Substitutions in a nanobody designed against ubiquitin-related modifier 1 homolog

Target, ubiquitin-related modifier 1 homolog: MSNHLNIIVEFKGGMELLFDNVTKKELSLPVNSGEDGSAPVEWTIKDLINHLKEKHLKERPELFVNDDSIRPGVLILVNDVDWEILGENEYKLADGDKVLFISTLHGG

Starting nanobody, numbered sequentially along the chain: EVQLVESGGGLVQPGRSLTLSCAASGFDDEVDFMGWYRQAPGKQRELVAAIYGSSTIYADSVKGRFTISRDNAKNSIYLQMNSLRPEDTALYYCAAYDPDDQRKYWGQGTQVTVSS

Computed backbone of the complex, before any changes:
Amino acid sequence: MSNHLNIIVEFKGGMELLFDNVTKKELSLPVNSGEDGSAPVEWTIKDLINHLKEKHLKERPELFVNDDSIRPGVLILVNDVDWEILGENEYKLADGDKVLFISTLHGG
Amino acid sequence: EVQLVESGGGLVQPGRSLTLSCAASGFDDEVDFMGWYRQAPGKQRELVAAIYGSSTIYADSVKGRFTISRDNAKNSIYLQMNSLRPEDTALYYCAAYDPDDQRKYWGQGTQVTVSS
């Protein structure tokens, strides 16, 4: 059993400008804190968004998040499925997931 | 009121082509994002192709076979589907993001069935 979720994040529609022009980033997210095994760490889309904001976002956080939620006008796809169908913030990431962030409001 | 009207679906044989059309009306401002999604029986609705600004995106399963295009004068998008396969069988939906409402609107869908 892996101690990490291996996730691919992609940025398009100008979103990559907020992440130093990185269009694709592979993340290894810890899922076991080393506790006595009572519960592994799981990651939701909300957790991923906050992680990206805190650890990878380079500038202009208001263009990525609004009060710790994704900014309106950002489309999120998980394996080409719109997150609105998957439960939005509450979707639990699976190993190998591809999460695509597309800005639909350029500089708005 | 916002309306998205899809057309062009039908029954076709594998290897053939279809063109889907979607006309959008009732939006107060420019619509920057428009796209095609599809839902096959027993599966979740997935993105097929989208246009946003001057950029496009395609699902991996359709790259090289499908082409999305937009006619801004008609506020319409099209999906040229070539080399159709049985797994492309689905209800195809047009979607557009309304920046005024900050929500995505959906059409009623047009059925594409690829079968011999």

All structures and binding changes here are computed predictions, not measurements.

Round 1 makes the binder substitutions p.Gly53Tyr and p.Lys104Asn. Gly53 in CDR2 has no steady target contact, while Lys104 in CDR3 forms salt bridges with target Asp82 and Glu84. For this variant, predicted binding strength shrinks. It has no reliable placement on the target. Lost charge pairing is a plausible cause, though the new tyrosine may contribute.

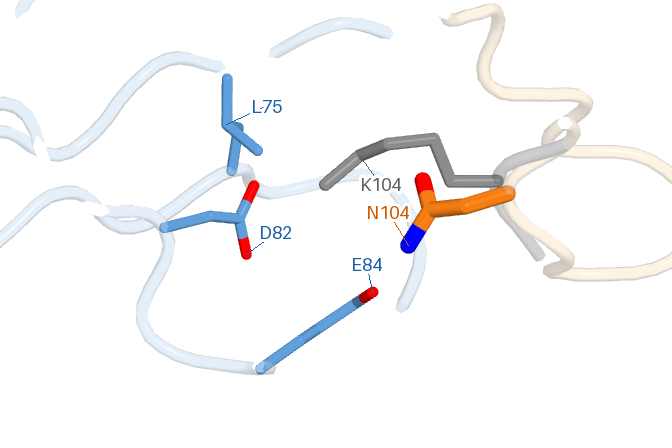
Binder p.Lys104Asn is overlaid on the parent's pose near target Leu75, Asp82 and Glu84, with the old side chain gray, the new one orange and target residues blue. Only one of the repeated predictions is pictured each time, with dashes for its possible hydrogen bonds; the text follows the consensus of the predictions, so the two can differ.

Round 2 applies p.Phe33Thr and p.Tyr52Trp to the starting sequence. Phe33 in CDR1 rests against target Leu75 and Thr104, and Tyr52 in CDR2 against target Lys12, Gly13 and Ile102. After these substitutions, the binder shows a modelled loss in affinity. Its new contacts are uncertain, but removing one ring and enlarging another could spoil the fit at either patch.

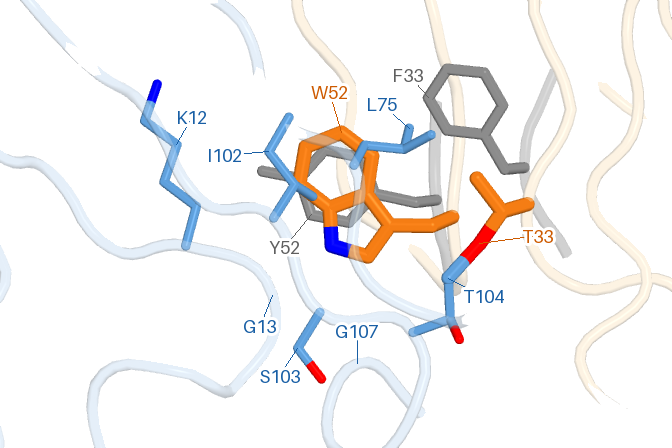
Binder p.Phe33Thr and p.Tyr52Trp appear with target Lys12, Gly13, Leu75, Ile102 and Thr104.

Round 3 combines p.Phe33Thr and p.Lys104Asn, changing the ring on target Leu75 and the charge beside target Asp82 and Glu84. The predicted binding verdict is a worsening. No dependable pose emerges, and either lost packing or lost charge could be responsible.

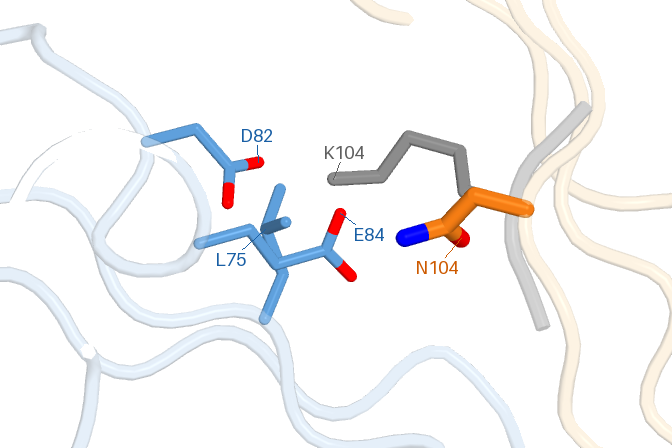
Binder p.Lys104Asn is overlaid on the parent's pose beside target Leu75, Asp82 and Glu84.

Round 4 pairs p.Tyr97Glu with p.Lys104Asn. Tyr97 in CDR3 lies against target Gly73 and hydrogen-bonds to its backbone. Given these substitutions, the variant is expected to fall short of the parent sequence in binding. Its placement is unresolved, but a more negative CDR3 probably suits the target's acidic Asp82 and Glu84 poorly.

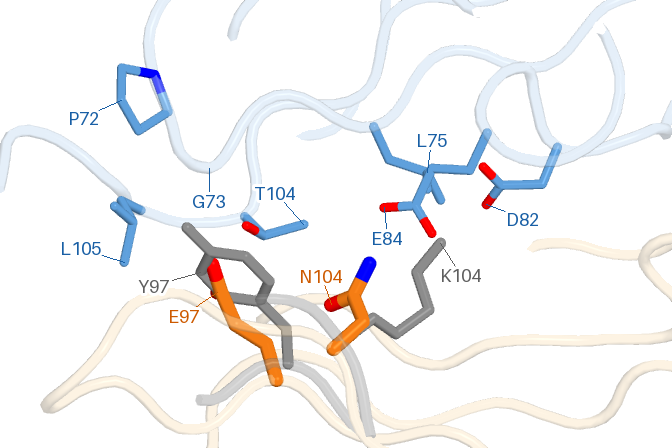
Binder p.Tyr97Glu and p.Lys104Asn are overlaid on the parent's pose near target Gly73, Leu75, Asp82 and Glu84.

Round 5 tries p.Asp32Asn and p.Gly53Arg. Asp32 in CDR1 hydrogen-bonds to target His106, while Gly53 has no regular partner. Compared with the parent sequence, the pair is predicted to reduce affinity. There is no trustworthy pose to explain why.

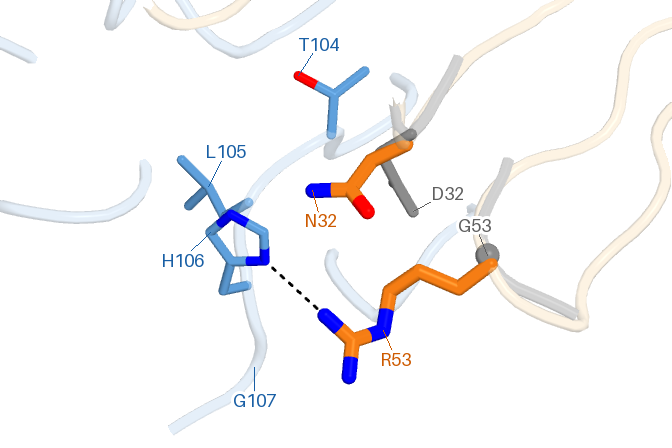
Binder p.Asp32Asn and p.Gly53Arg appear with target Thr104, Leu105, His106 and Gly107.

Round 6 makes p.Gly53His and p.Ile57Phe in CDR2, where Ile57 touches target Lys12, Leu100 and Ile102. Computed binding weakens for this variant, so the starting sequence remains the parent. The new contacts cannot be assigned. The loop may need glycine's small size or flexibility, although Gly53 is never replaced alone.

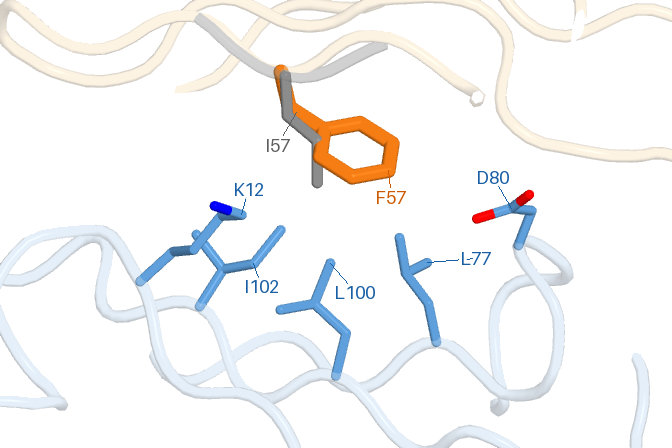
Binder p.Ile57Phe appears with target Lys12, Leu77, Asp80, Leu100 and Ile102.

Round 7 introduces p.Ala59Val and p.Pro99Thr. Ala59 in CDR2 only grazes target Asp80, and Pro99 in CDR3 makes no lasting contact. After both substitutions, the binder shows a predicted gain in affinity and becomes the parent sequence. Val59 now sits against Asp80, while Thr99 still lacks a steady partner. Closer packing or a freer CDR3 backbone could account for the gain.

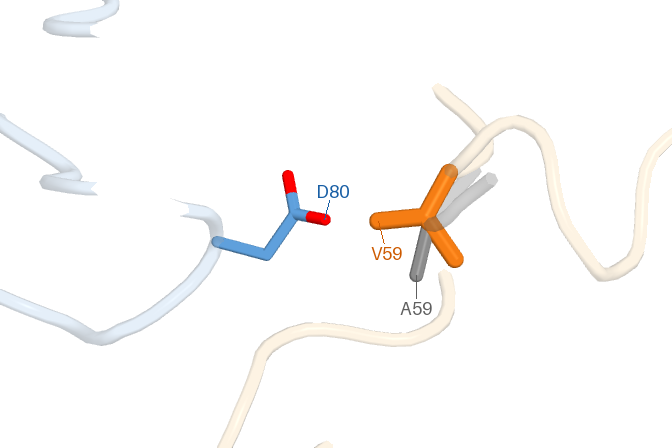
Binder p.Ala59Val appears beside target Asp80.

Round 8 tests p.Ile57Val and p.Tyr97Phe. In this parent, Ile57 touches target Lys12, and Tyr97 hydrogen-bonds to the backbone of target Gly73. The computed verdict is worse binding. Val57 merely brushes target Leu100 and Ile102. Phe97 contacts target Gly73, Leu75 and Thr104 without the hydrogen bond, and binder Lys104 loses its bridge to target Glu84. The shorter side chain at 57 or the missing hydroxyl at 97 may be the cost.

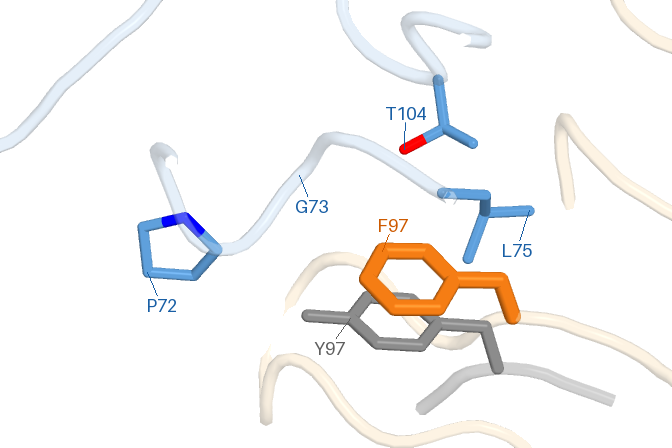
Binder p.Tyr97Phe appears with target Pro72, Gly73, Leu75 and Thr104.

Round 9 makes p.Asp32Gln and p.Ile57Tyr. Asp32 now scarcely reaches target Thr104, and Ile57 leans on target Lys12. Given this pair, the variant is expected to roughly equal the parent sequence in binding, and it is not kept. Tyr57 touches target Lys12 and Leu100 and hydrogen-bonds to target Asp80, while Gln32 skims target Thr104, Gly107 and Gly108. The bridge to target Glu84 is lost. Gains and losses may cancel.

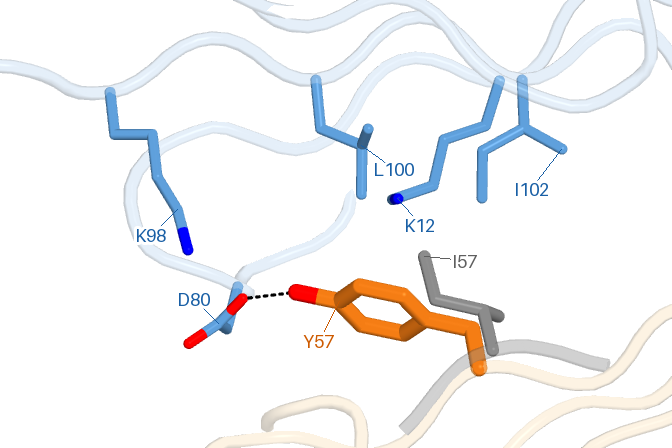
Binder p.Ile57Tyr appears with target Lys12, Asp80, Lys98 and Leu100.

Round 10 tries p.Tyr97Arg, replacing the ring against target Gly73. This is predicted to preserve affinity, and the parent sequence stays. Arg97 keeps both the packing and the backbone hydrogen bond at Gly73 and adds a bond to target Thr104, which binder Phe33 stops touching. A long hydrogen-bond donor can apparently stand in for tyrosine.

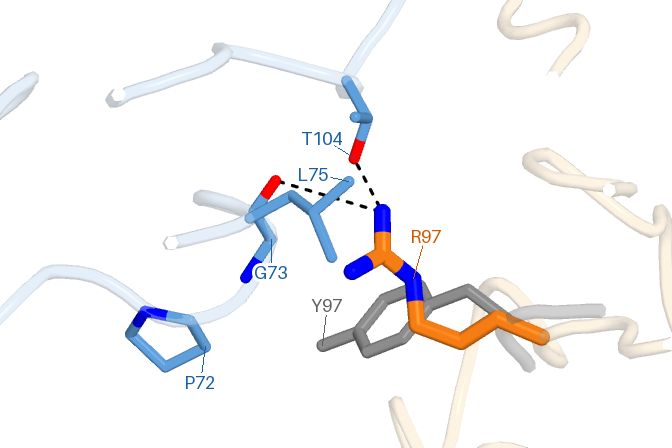
Binder p.Tyr97Arg appears with target Pro72, Gly73, Leu75 and Thr104.

Round 11 makes p.Ile57Tyr alone, at the contact with target Lys12. For this variant, predicted binding strength grows, and it becomes the parent sequence. The ring lies against target Lys12 and Leu100, and Tyr57 hydrogen-bonds to target Asp80 and Lys98. A hydroxyl can both donate and accept, which suits this acid and amine pair. That seems to outweigh the loss of contacts from binder Tyr37, Arg45 and Lys104 to target Asp82, Ile85 and Glu84, respectively. The round 9 variant differs only by Gln32, which therefore appears to cancel the benefit.

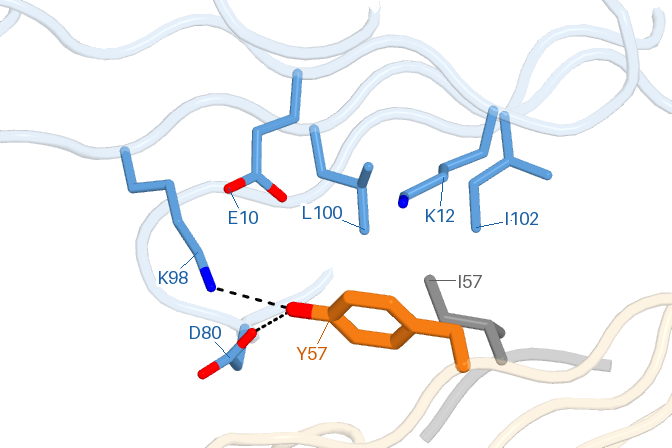
Binder p.Ile57Tyr appears with target Glu10, Lys12, Asp80, Lys98 and Leu100.

Round 12 combines p.Val59Arg and p.Asp100Ser. Val59 touches target Asp80, while Asp100 in CDR3 has no stable contact. The predicted binding verdict is steady, and neither substitution is carried forward. Arg59 forms a salt bridge with Asp80, and Ser100 remains unengaged. The bridge may only repay the cost of stripping water from the two charges.

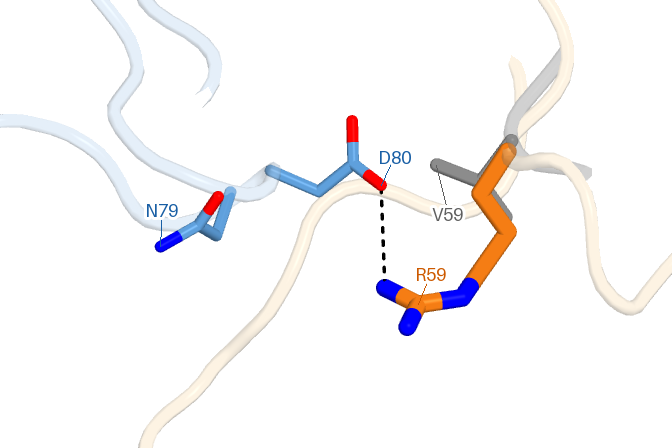
Binder p.Val59Arg appears with target Asn79 and Asp80.

Round 13 tests p.Tyr57Phe, at the residue bonded to target Asp80 and Lys98. Given this substitution, the variant is expected to bind less well than the parent sequence. Phe57 still rests on target Lys12 and Leu100, but both hydrogen bonds vanish, and binder Tyr52 slips from target Lys12 and Gly13. Since only the hydroxyl is removed, it likely underlies much of tyrosine's advantage.

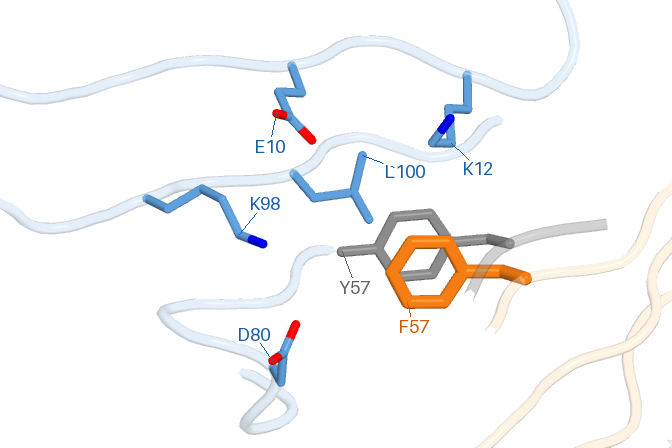
Binder p.Tyr57Phe appears with target Lys12, Asp80, Lys98 and Leu100.

Round 14 pairs p.Tyr52Phe with p.Tyr57Pro. Tyr52 covers target Lys12, Gly13 and Ile102, and Tyr57 engages target Lys12, Asp80, Lys98 and Leu100. Compared with the parent sequence, the pair is predicted to reduce affinity sharply. No reliable pose results. Proline is the likelier cause, since it lacks both aromatic ring and hydroxyl and constrains the backbone.

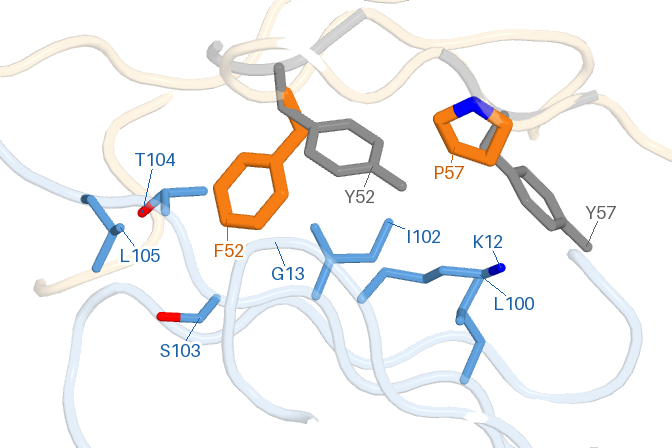
Binder p.Tyr52Phe and p.Tyr57Pro are overlaid on the parent's pose near target Lys12, Gly13, Leu100 and Ile102.

Round 15 makes p.Val59Ala and p.Gln102Gly. Val59 contacts target Asp80, and Gln102 in CDR3 lies against target Pro72. For this variant, modelled binding strength shrinks. Ala59 hardly reaches Asp80, Gly102 has no steady contact, and binder Tyr57 loses its bond to target Lys98. Glycine may cost the Pro72 contact and loosen CDR3, though its effect is not isolated.

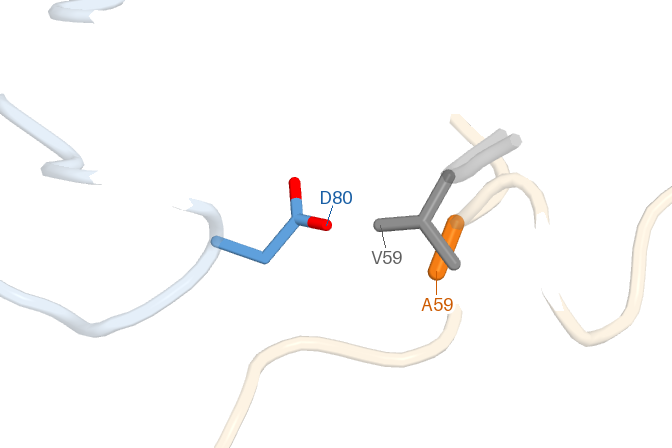
Binder p.Val59Ala appears beside target Asp80.

Round 16 combines p.Tyr52Phe and p.Val59Ala. Tyr52 rests on target Lys12, Gly13 and Ile102, and Val59 on target Asp80. After these substitutions, the binder shows a predicted gain in affinity over the parent sequence, and both are kept. Phe52 holds the same partners, while Ala59 only grazes Asp80. In the binder framework, Tyr37 gains packing and a hydrogen bond with target Asp82, and Gln44 meets target Val81. Contacts at the substituted positions do not explain the gain, which may reflect better seating of the framework.

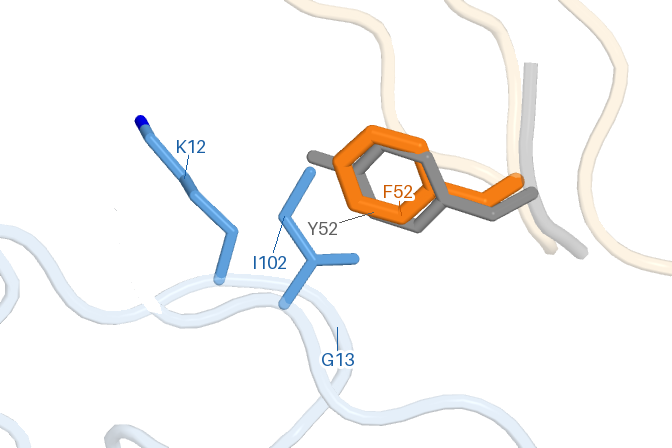
Binder p.Tyr52Phe appears with target Lys12, Gly13 and Ile102.

The best design is the round 16 variant: EVQLVESGGGLVQPGRSLTLSCAASGFDDEVDFMGWYRQAPGKQRELVAAIFGSSTYYADSVKGRFTISRDNAKNSIYLQMNSLRPEDTALYYCAAYDTDDQRKYWGQGTQVTVSS

It carries p.Tyr52Phe, p.Ile57Tyr and p.Pro99Thr, with position 59 back to alanine and Thr99 now touching target Thr104. It is predicted to bind far better than the starting nanobody, with moderate confidence in the modelled interface.

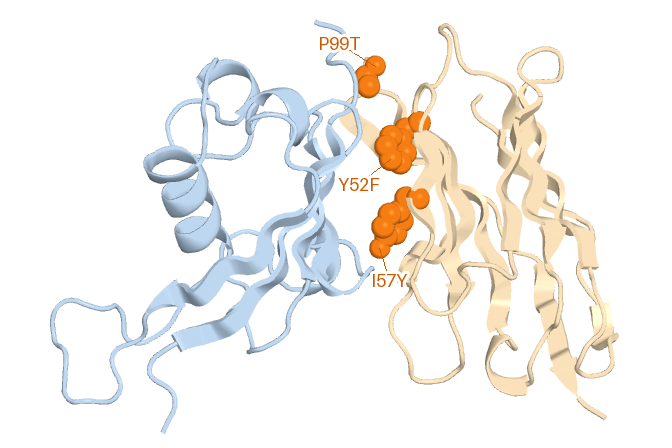
The whole final complex shows the target in pale blue and the binder in pale orange, with side chains that differ from the start as orange spheres.

Against this target, the predictions most clearly favor tyrosine at binder position 57, with its ring on target Leu100 and its hydroxyl bonded to target Asp80 and Lys98. They favor a phenyl ring at 52 over target Lys12, Gly13 and Ile102, with no need for a hydroxyl. Position 97 accepts tyrosine or arginine against target Gly73, although the final model lacks the backbone hydrogen bond there, and position 59 appears tolerant. The best design also has Thr99 on target Thr104, Phe33 on target Leu75, and Tyr37 and a positive Lys104 at target Asp82. Framework Leu47 rests on target Leu77 and pairs its backbone with that of target Asp80.

The predictions argue against removing the hydroxyl at binder position 57. On the weaker evidence of paired substitutions, they also disfavor proline at 57, bulky residues at 53, threonine at 33, tryptophan at 52, glutamate at 97, glycine at 102, and neutral amides in place of Asp32 or Lys104.